# Mutating a nanobody against a type II secretion system protein

The target is a type II secretion system protein from Pseudoalteromonas: MTVSAIDRATEKSELQETKMWLKNLGNRAFLLGTEILVEVERDKISIYNDVSKTSMLDSKAFKKLEFEPTLVRVNSQGFASPNSISFRYLGNESHFQFND

The starting nanobody, numbered sequentially rather than by an antibody scheme: QVQLVESGGGLVQAGGSLRLSCAVSGRDFDEYAMGWFRQAPGKEREFVAGITAVFGRTYVADSAKGRFTISRDNAKNSVYLQMDSLKPEDTALYYCAALDRRSSQNLPRPEYYDYWGQGTQVTVSS

Co-folded model of the target and the binder:
Amino acid sequence: MTVSAIDRATEKSELQETKMWLKNLGNRAFLLGTEILVEVERDKISIYNDVSKTSMLDSKAFKKLEFEPTLVRVNSQGFASPNSISFRYLGNESHFQFND
Amino acid sequence: QVQLVESGGGLVQAGGSLRLSCAVSGRDFDEYAMGWFRQAPGKEREFVAGITAVFGRTYVADSAKGRFTISRDNAKNSVYLQMDSLKPEDTALYYCAALDRRSSQNLPRPEYYDYWGQGTQVTVSS
């Protein structure tokens, strides 16, 4: 086993990190007691506290992930609509389900 | 500052074919899902076909399935509608429209589109 192989095994992938970040959005909306807006762009996701985008709560840029652009609303109960977004990772298409 | 310009409309006999083109100026074309809509006099705007931004998945209204094909060329910032087996009831003003960062569920919903072209007339004679 090379040092390079060990390094890859111990580092979180952009994909795994992103899945965890997205899964936590329901909890963030619930704790804030308000709807949040998730703006999904091809290589960036931005989180706002309302549809007017007056206050950005967070953002994440991506190098290996590409998303089909969409807008997701996460209500104050933590439920997303639409409940999934589509992405491509290293040439392979898949999706994230917000609500199991 | 996004402008959409349709072309390729005209007069054609029933059973004929036309290819509509939509040139999209401005930036971020690769972020837009694109749609074709049509409107005949006295009728509501009707979804014809749509295509997603990144994956290029296509959606065609039931009235046009098997006859119309939507495609896009991101290198040319263009969207196309190939219309085959045209019928008199296809006569309408055809619009290209851009859907900025919205779910593909919204492709058939004209109220969610951010930018619209001026339209190109298609007239199908019997």

All structures and binding effects described here are computed, not measured.

## Design 1: E31S, F55H, R102K

The binder's Glu31 hydrogen-bonds to the backbone of target Arg42, while Arg102 grazes target residues 69–71. Binder Phe55 lies against the target's Ser86, Phe87, Arg88 and Glu93. What follows when all three change?

Result: The design scores far below the starting nanobody, which remains the template. No reliable pose emerges. Histidine may fill the phenylalanine's place poorly, but the mutations cannot be judged separately.

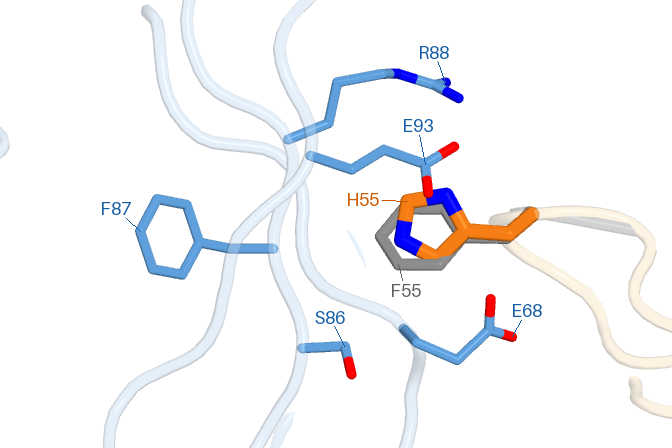
F55H overlaid on the template's pose near target Glu68 and Phe87, with the old side chain gray, the new one orange and target residues blue. The close-ups each come from a single predicted structure, whose polar contacts are dashed; only those that persist from model to model count as bonds in the text.

## Design 2: F55N, R57K, S103Q

Beside Phe55, the binder's Arg57 forms a salt bridge with target Glu93, and Ser103 hydrogen-bonds to the backbone of target Thr70. How do asparagine, lysine and glutamine compare?

Result: Together they are predicted to weaken binding greatly, and the pose is uncertain. Lysine keeps the charge, so the lost aromatic ring is a plausible but unproven cause.

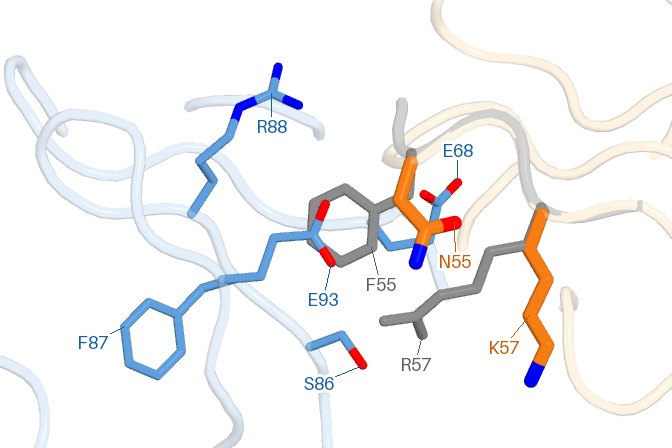
F55N and R57K overlaid on the template's pose near target Phe87 and Glu93.

## Design 3: R101L

The binder's Arg101 rests on target Glu39 and Pro69, pairs with Glu41 and makes a backbone hydrogen bond with Leu71. What does an uncharged leucine do here?

Result: Predicted binding is essentially unchanged, and the template stays. Leucine packs against target Glu68 and Pro69, while binder Gln105 gains a hydrogen bond to the Pro69 backbone. These contacts may offset the lost salt bridge and backbone bond.

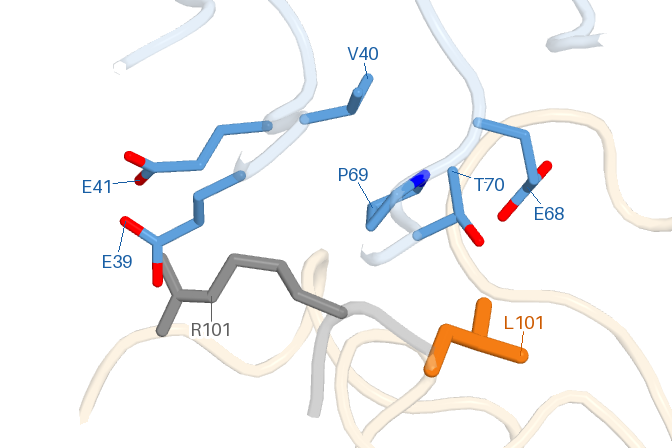
R101L near target Glu41, Glu68 and Pro69.

## Design 4: V54Y

The binder's Val54 sits against target Arg42, Glu68 and Pro69, and its backbone hydrogen-bonds to Glu68. How does tyrosine suit this spot?

Result: V54Y underperforms the template in silico, with no dependable pose. The ring may be too bulky for the space valine occupies.

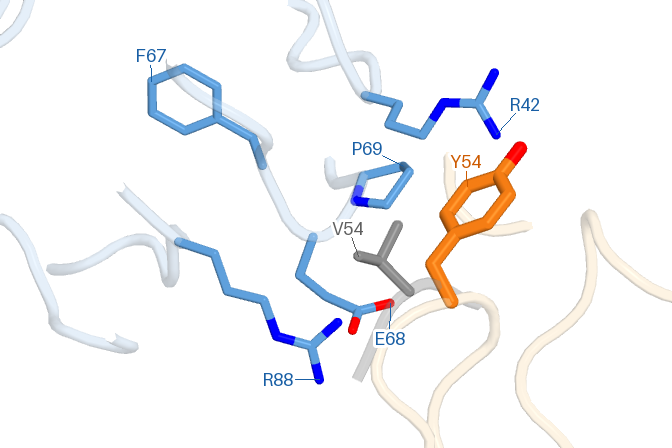
V54Y near target Arg42, Glu68 and Pro69.

## Design 5: R57D

The binder's Arg57 pairs with target Glu93. What is the effect of reversing its charge?

Result: The reversal is predicted to impair binding. The model cannot place the binder with confidence, but aspartate would presumably turn attraction to Glu93 into repulsion.

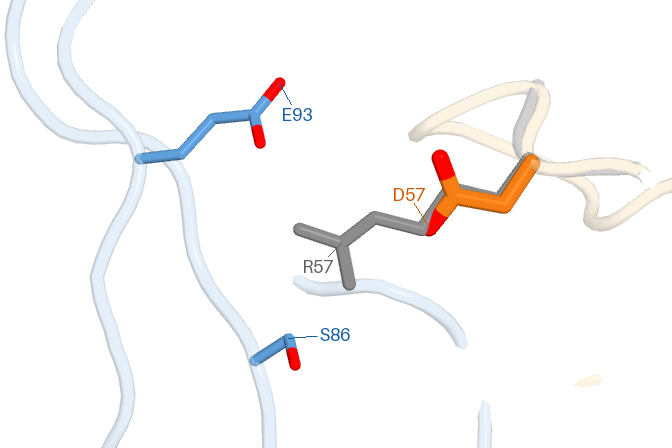
R57D overlaid on the template's pose near target Ser86 and Glu93.

## Design 6: R101I

The binder's Arg101 touches target Glu39, Glu41, Pro69 and Leu71. How does isoleucine, an isomer of leucine, fare there?

Result: It scores below the template, and its placement is unresolved. Since leucine is tolerated, lost charge alone is an unlikely explanation. Branching next to the backbone may suit this loop poorly.

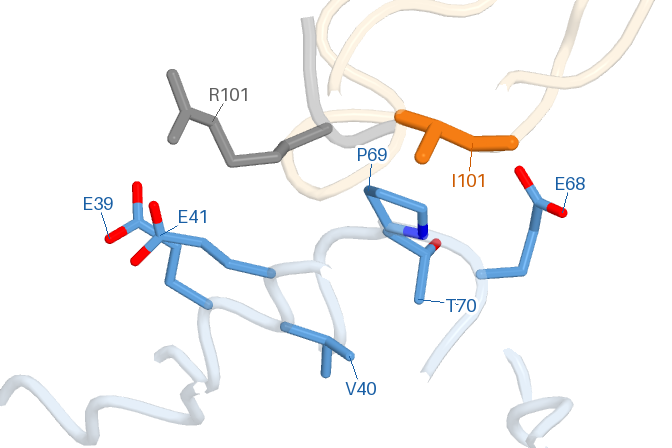
R101I overlaid on the template's pose near target Glu39, Glu41 and Pro69.

## Design 7: V54I

Isoleucine adds one carbon to the binder's Val54, which contacts target Arg42, Glu68 and Pro69. What difference does that make?

Result: Even this addition is predicted to weaken binding, and no trustworthy pose is found. Together with tyrosine, it suggests there is little spare room.

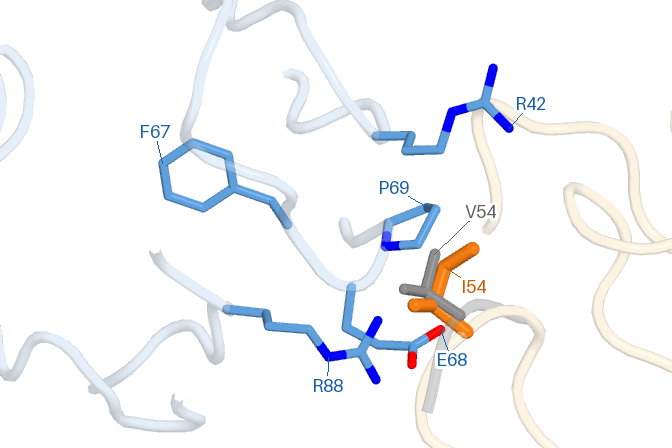
V54I near target Arg42, Glu68 and Pro69.

## Design 8: F55V, R101Y, R102S

The binder's Phe55 covers target residues 86–88, Arg101 pairs with target Glu41, and Arg102 brushes target residues 69–71. What happens with a ring removed at 55, another added at 101 and serine at 102?

Result: The combination underperforms by a wide margin in silico, without a settled pose. Reduced packing at 55 or a poor fit at 101 could each contribute.

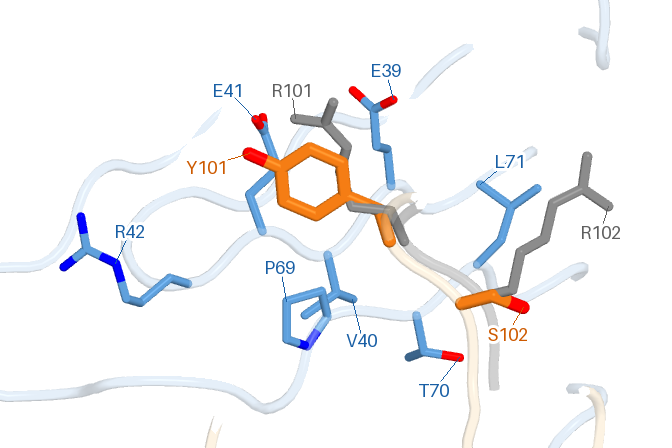
R101Y and R102S overlaid on the template's pose near target Glu41, Pro69 and Leu71.

## Design 9: T52R

The binder's Thr52 leans on target Glu68. How does a long, positive side chain do beside this acid?

Result: T52R is predicted to impair binding and leaves the pose in doubt. Despite its complementary charge, arginine may crowd the neighboring binder backbone that hydrogen-bonds to Glu68.

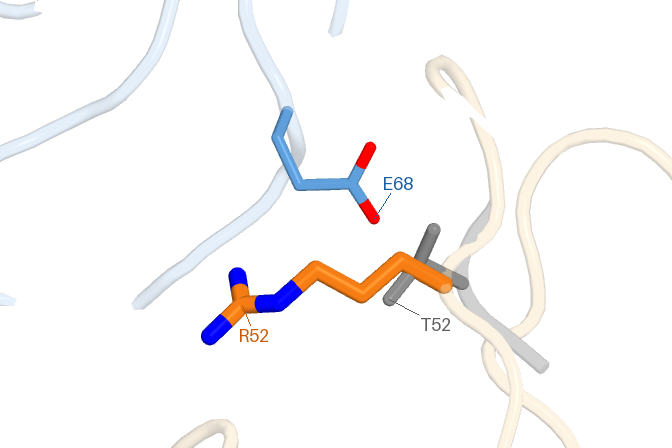
T52R near target Glu68.

## Design 10: R102Q

The binder's Arg102 makes only glancing contact with target Pro69, Thr70 and Leu71. What does neutral glutamine change?

Result: The design outperforms the template in silico and replaces it, so R102Q is carried forward. Glutamine merely skims target Pro69 and Thr70, and the contacts do not explain the gain.

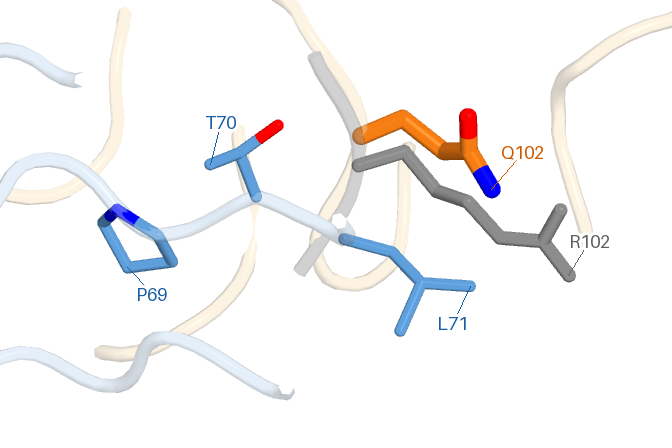
R102Q near target Pro69, Thr70 and Leu71.

## Design 11: V54N, R101T, Q102E

The binder's Val54 and Arg101 both touch target Pro69, with Gln102 at its edge. How do two small polar residues and an acid compare?

Result: This set scores far below the template and yields no clear pose. Removing a positive charge and adding a negative one may be unfavorable near target Glu39 and Glu41, though V54N could also matter.

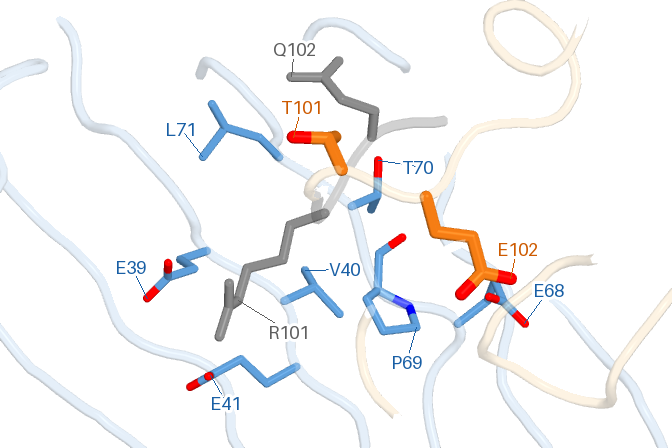
R101T and Q102E overlaid on the template's pose near target Glu39, Glu41 and Pro69.

## Design 12: D100Y

The binder's Asp100 has no lasting contact with the target. What comes of putting tyrosine there?

Result: D100Y is predicted to improve binding and joins the template. Tyrosine makes no stable contact either, so its effect is probably indirect, through loop shape or reduced negative charge.

Binder Thr52 gains a hydrogen bond to target Glu68, and Phe55 extends onto target Glu66 and Phe67. Binder Glu31 loses its packing on target Glu41 and its bond to Arg42, and Val54 stops packing on target Glu68.

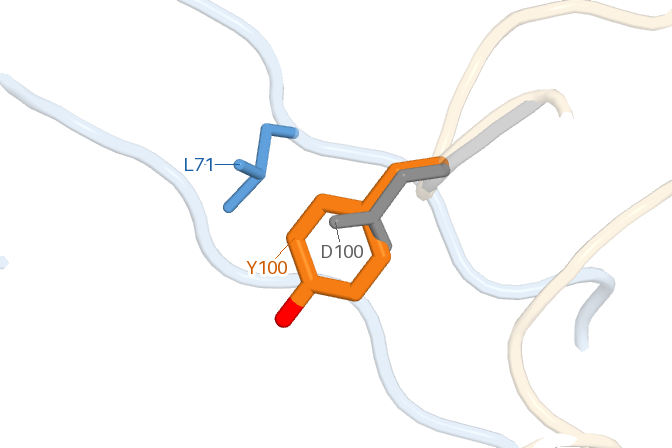
D100Y near target Leu71, with the old binder overlaid on the new pose.

## Design 13: F55W, G56A, R101Q

The binder's Phe55 now spans target residues 66–68, 86–88 and Glu93, and Gly56 grazes target Glu68. Binder Arg101 pairs with target Glu39, close to the like-charged target Lys53. How does enlarging the first two and neutralizing the third turn out?

Result: A large weakening of binding is predicted, with no convincing pose. Tryptophan and alanine may overfill their site, but the lost salt bridge is another candidate.

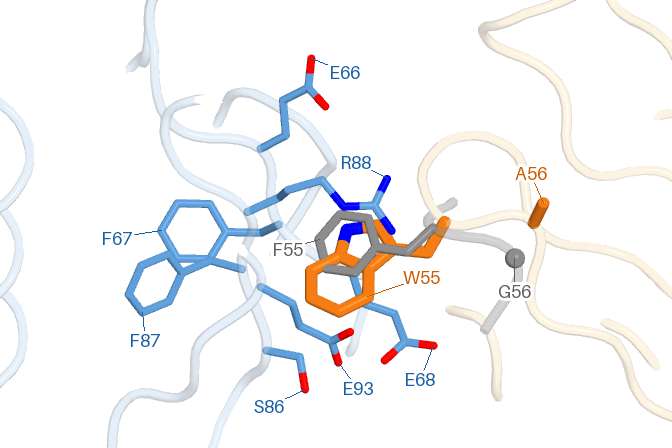
F55W and G56A near target Glu68, Phe87 and Arg88.

## Design 14: Q105G

The binder's Gln105 only just reaches target Ser84. What happens without its side chain?

Result: The design scores far below the template. Glycine makes no persistent contact, and binder Thr52 loses its hydrogen bond to target Glu68. Such a large effect suggests that glycine loosens the CDR3 loop, which the contacts alone cannot show.

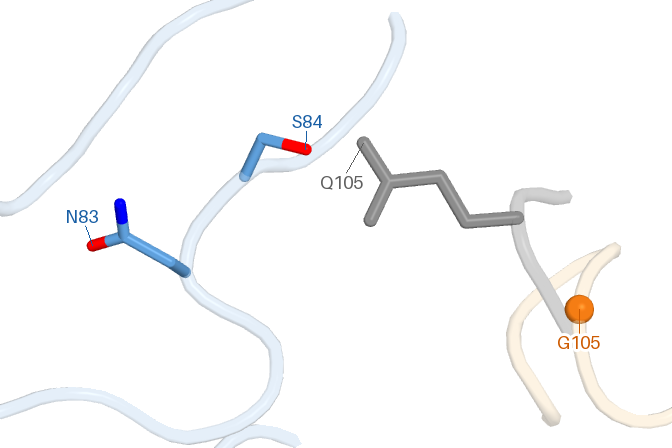
Q105G near target Asn83 and Ser84.

## Design 15: R101F

Besides its salt bridge to target Glu39, the binder's Arg101 packs along target residues 69–71 and bonds to the Leu71 backbone. How does phenylalanine compare?

Result: R101F is predicted to impair binding severely. The ring packs on the same residues but makes neither the salt bridge nor the backbone bond. The pose shifts, moving binder Val54 off target Arg42 and Pro69 toward Glu68 and Arg88. A rigid ring may fit only by displacing the binder.

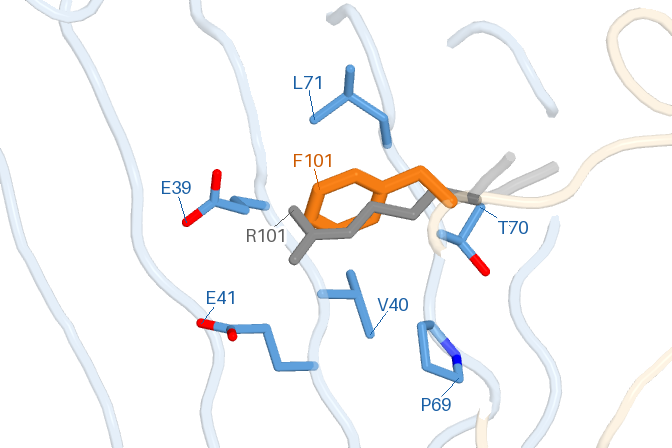
R101F near target Glu39, Pro69 and Leu71.

## Design 16: R101K, S103P, Q105T

The binder's Arg101 pairs with target Glu39 near Lys53, Ser103 now rests on target Pro82, and Gln105 brushes target Ser84. What do lysine, proline and threonine bring?

Result: The trio is predicted to strengthen binding, and all three enter the template. Lys101 bridges to both target Glu39 and Glu41, keeps the Leu71 backbone bond and no longer sits close to Lys53. Pro103 packs on target Pro82, while Thr105 has no regular contact. Better charge pairing and a stiffer loop may both help, but no mutation can be credited alone.

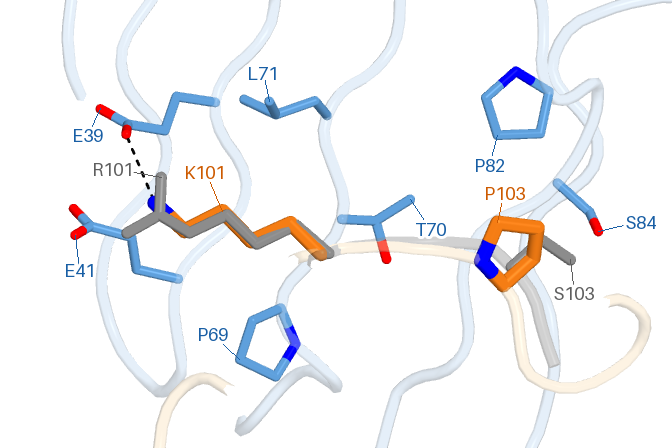
R101K and S103P near target Glu39, Glu41 and Pro82.

## Design 17: E31K, V54S, K101L

The binder's Glu31 lies near the like-charged target Glu41, Val54 packs on target Arg42 and Pro69, and Lys101 pairs with target Glu39 and Glu41. What if the lysine moves to position 31, with serine at 54 and leucine at 101?

Result: The design heavily underperforms in silico, so the template stands. Lys31 forms a salt bridge with target Glu41, but Leu101 forms none, and Ser54 trades packing on target Arg42 and Pro69 for Glu68. The losses seem to outweigh the new bridge, though their shares are unknown.

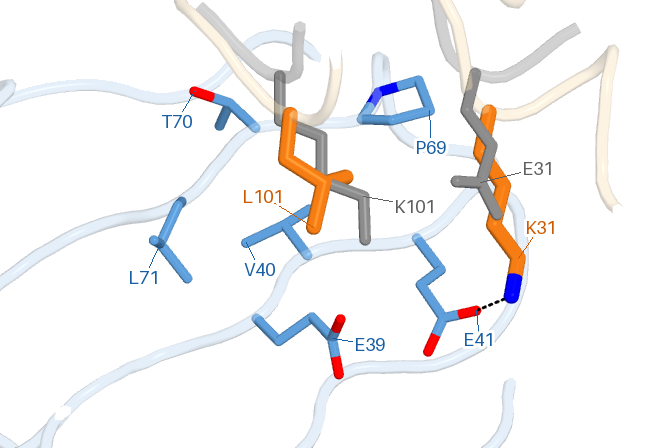
K101L and E31K near target Glu39, Glu41 and Pro69.

## The final design

Design 16 is the best overall, carrying D100Y, R101K, R102Q, S103P and Q105T. It scores far above the starting nanobody, and in its confidently modelled interface Tyr100 packs on target Leu71.

Its sequence: QVQLVESGGGLVQAGGSLRLSCAVSGRDFDEYAMGWFRQAPGKEREFVAGITAVFGRTYVADSAKGRFTISRDNAKNSVYLQMDSLKPEDTALYYCAALYKQPSTNLPRPEYYDYWGQGTQVTVSS

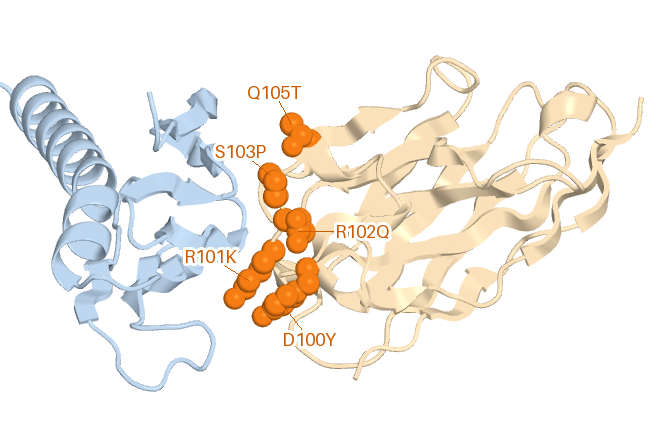
The final complex, with the target pale blue, the binder pale orange and the mutated side chains as orange spheres.

## What this target wants from a binder

In CDR2, the predictions favor the starting residues. Compact Thr52 and the backbone of binder residues 53–55 hydrogen-bond to target Glu68, Val54 fits against target Arg42 and Pro69, and positive Arg57 meets target Glu93. Phe55 supplies broad aromatic packing, though it is never replaced on its own.

In CDR3, they favor a flexible, positive side chain at 101 that reaches target Glu39 and Glu41 while its backbone bonds to Leu71, although leucine is tolerated in the starting design. They also favor tyrosine at 100, glutamine at 102 and, as a set with Lys101, proline at 103 and threonine at 105.

They disfavor arginine at 52, larger residues at 54, aspartate at 57, isoleucine or phenylalanine at 101, and glycine at 105. Even positions that hardly touch the target can change predicted binding considerably.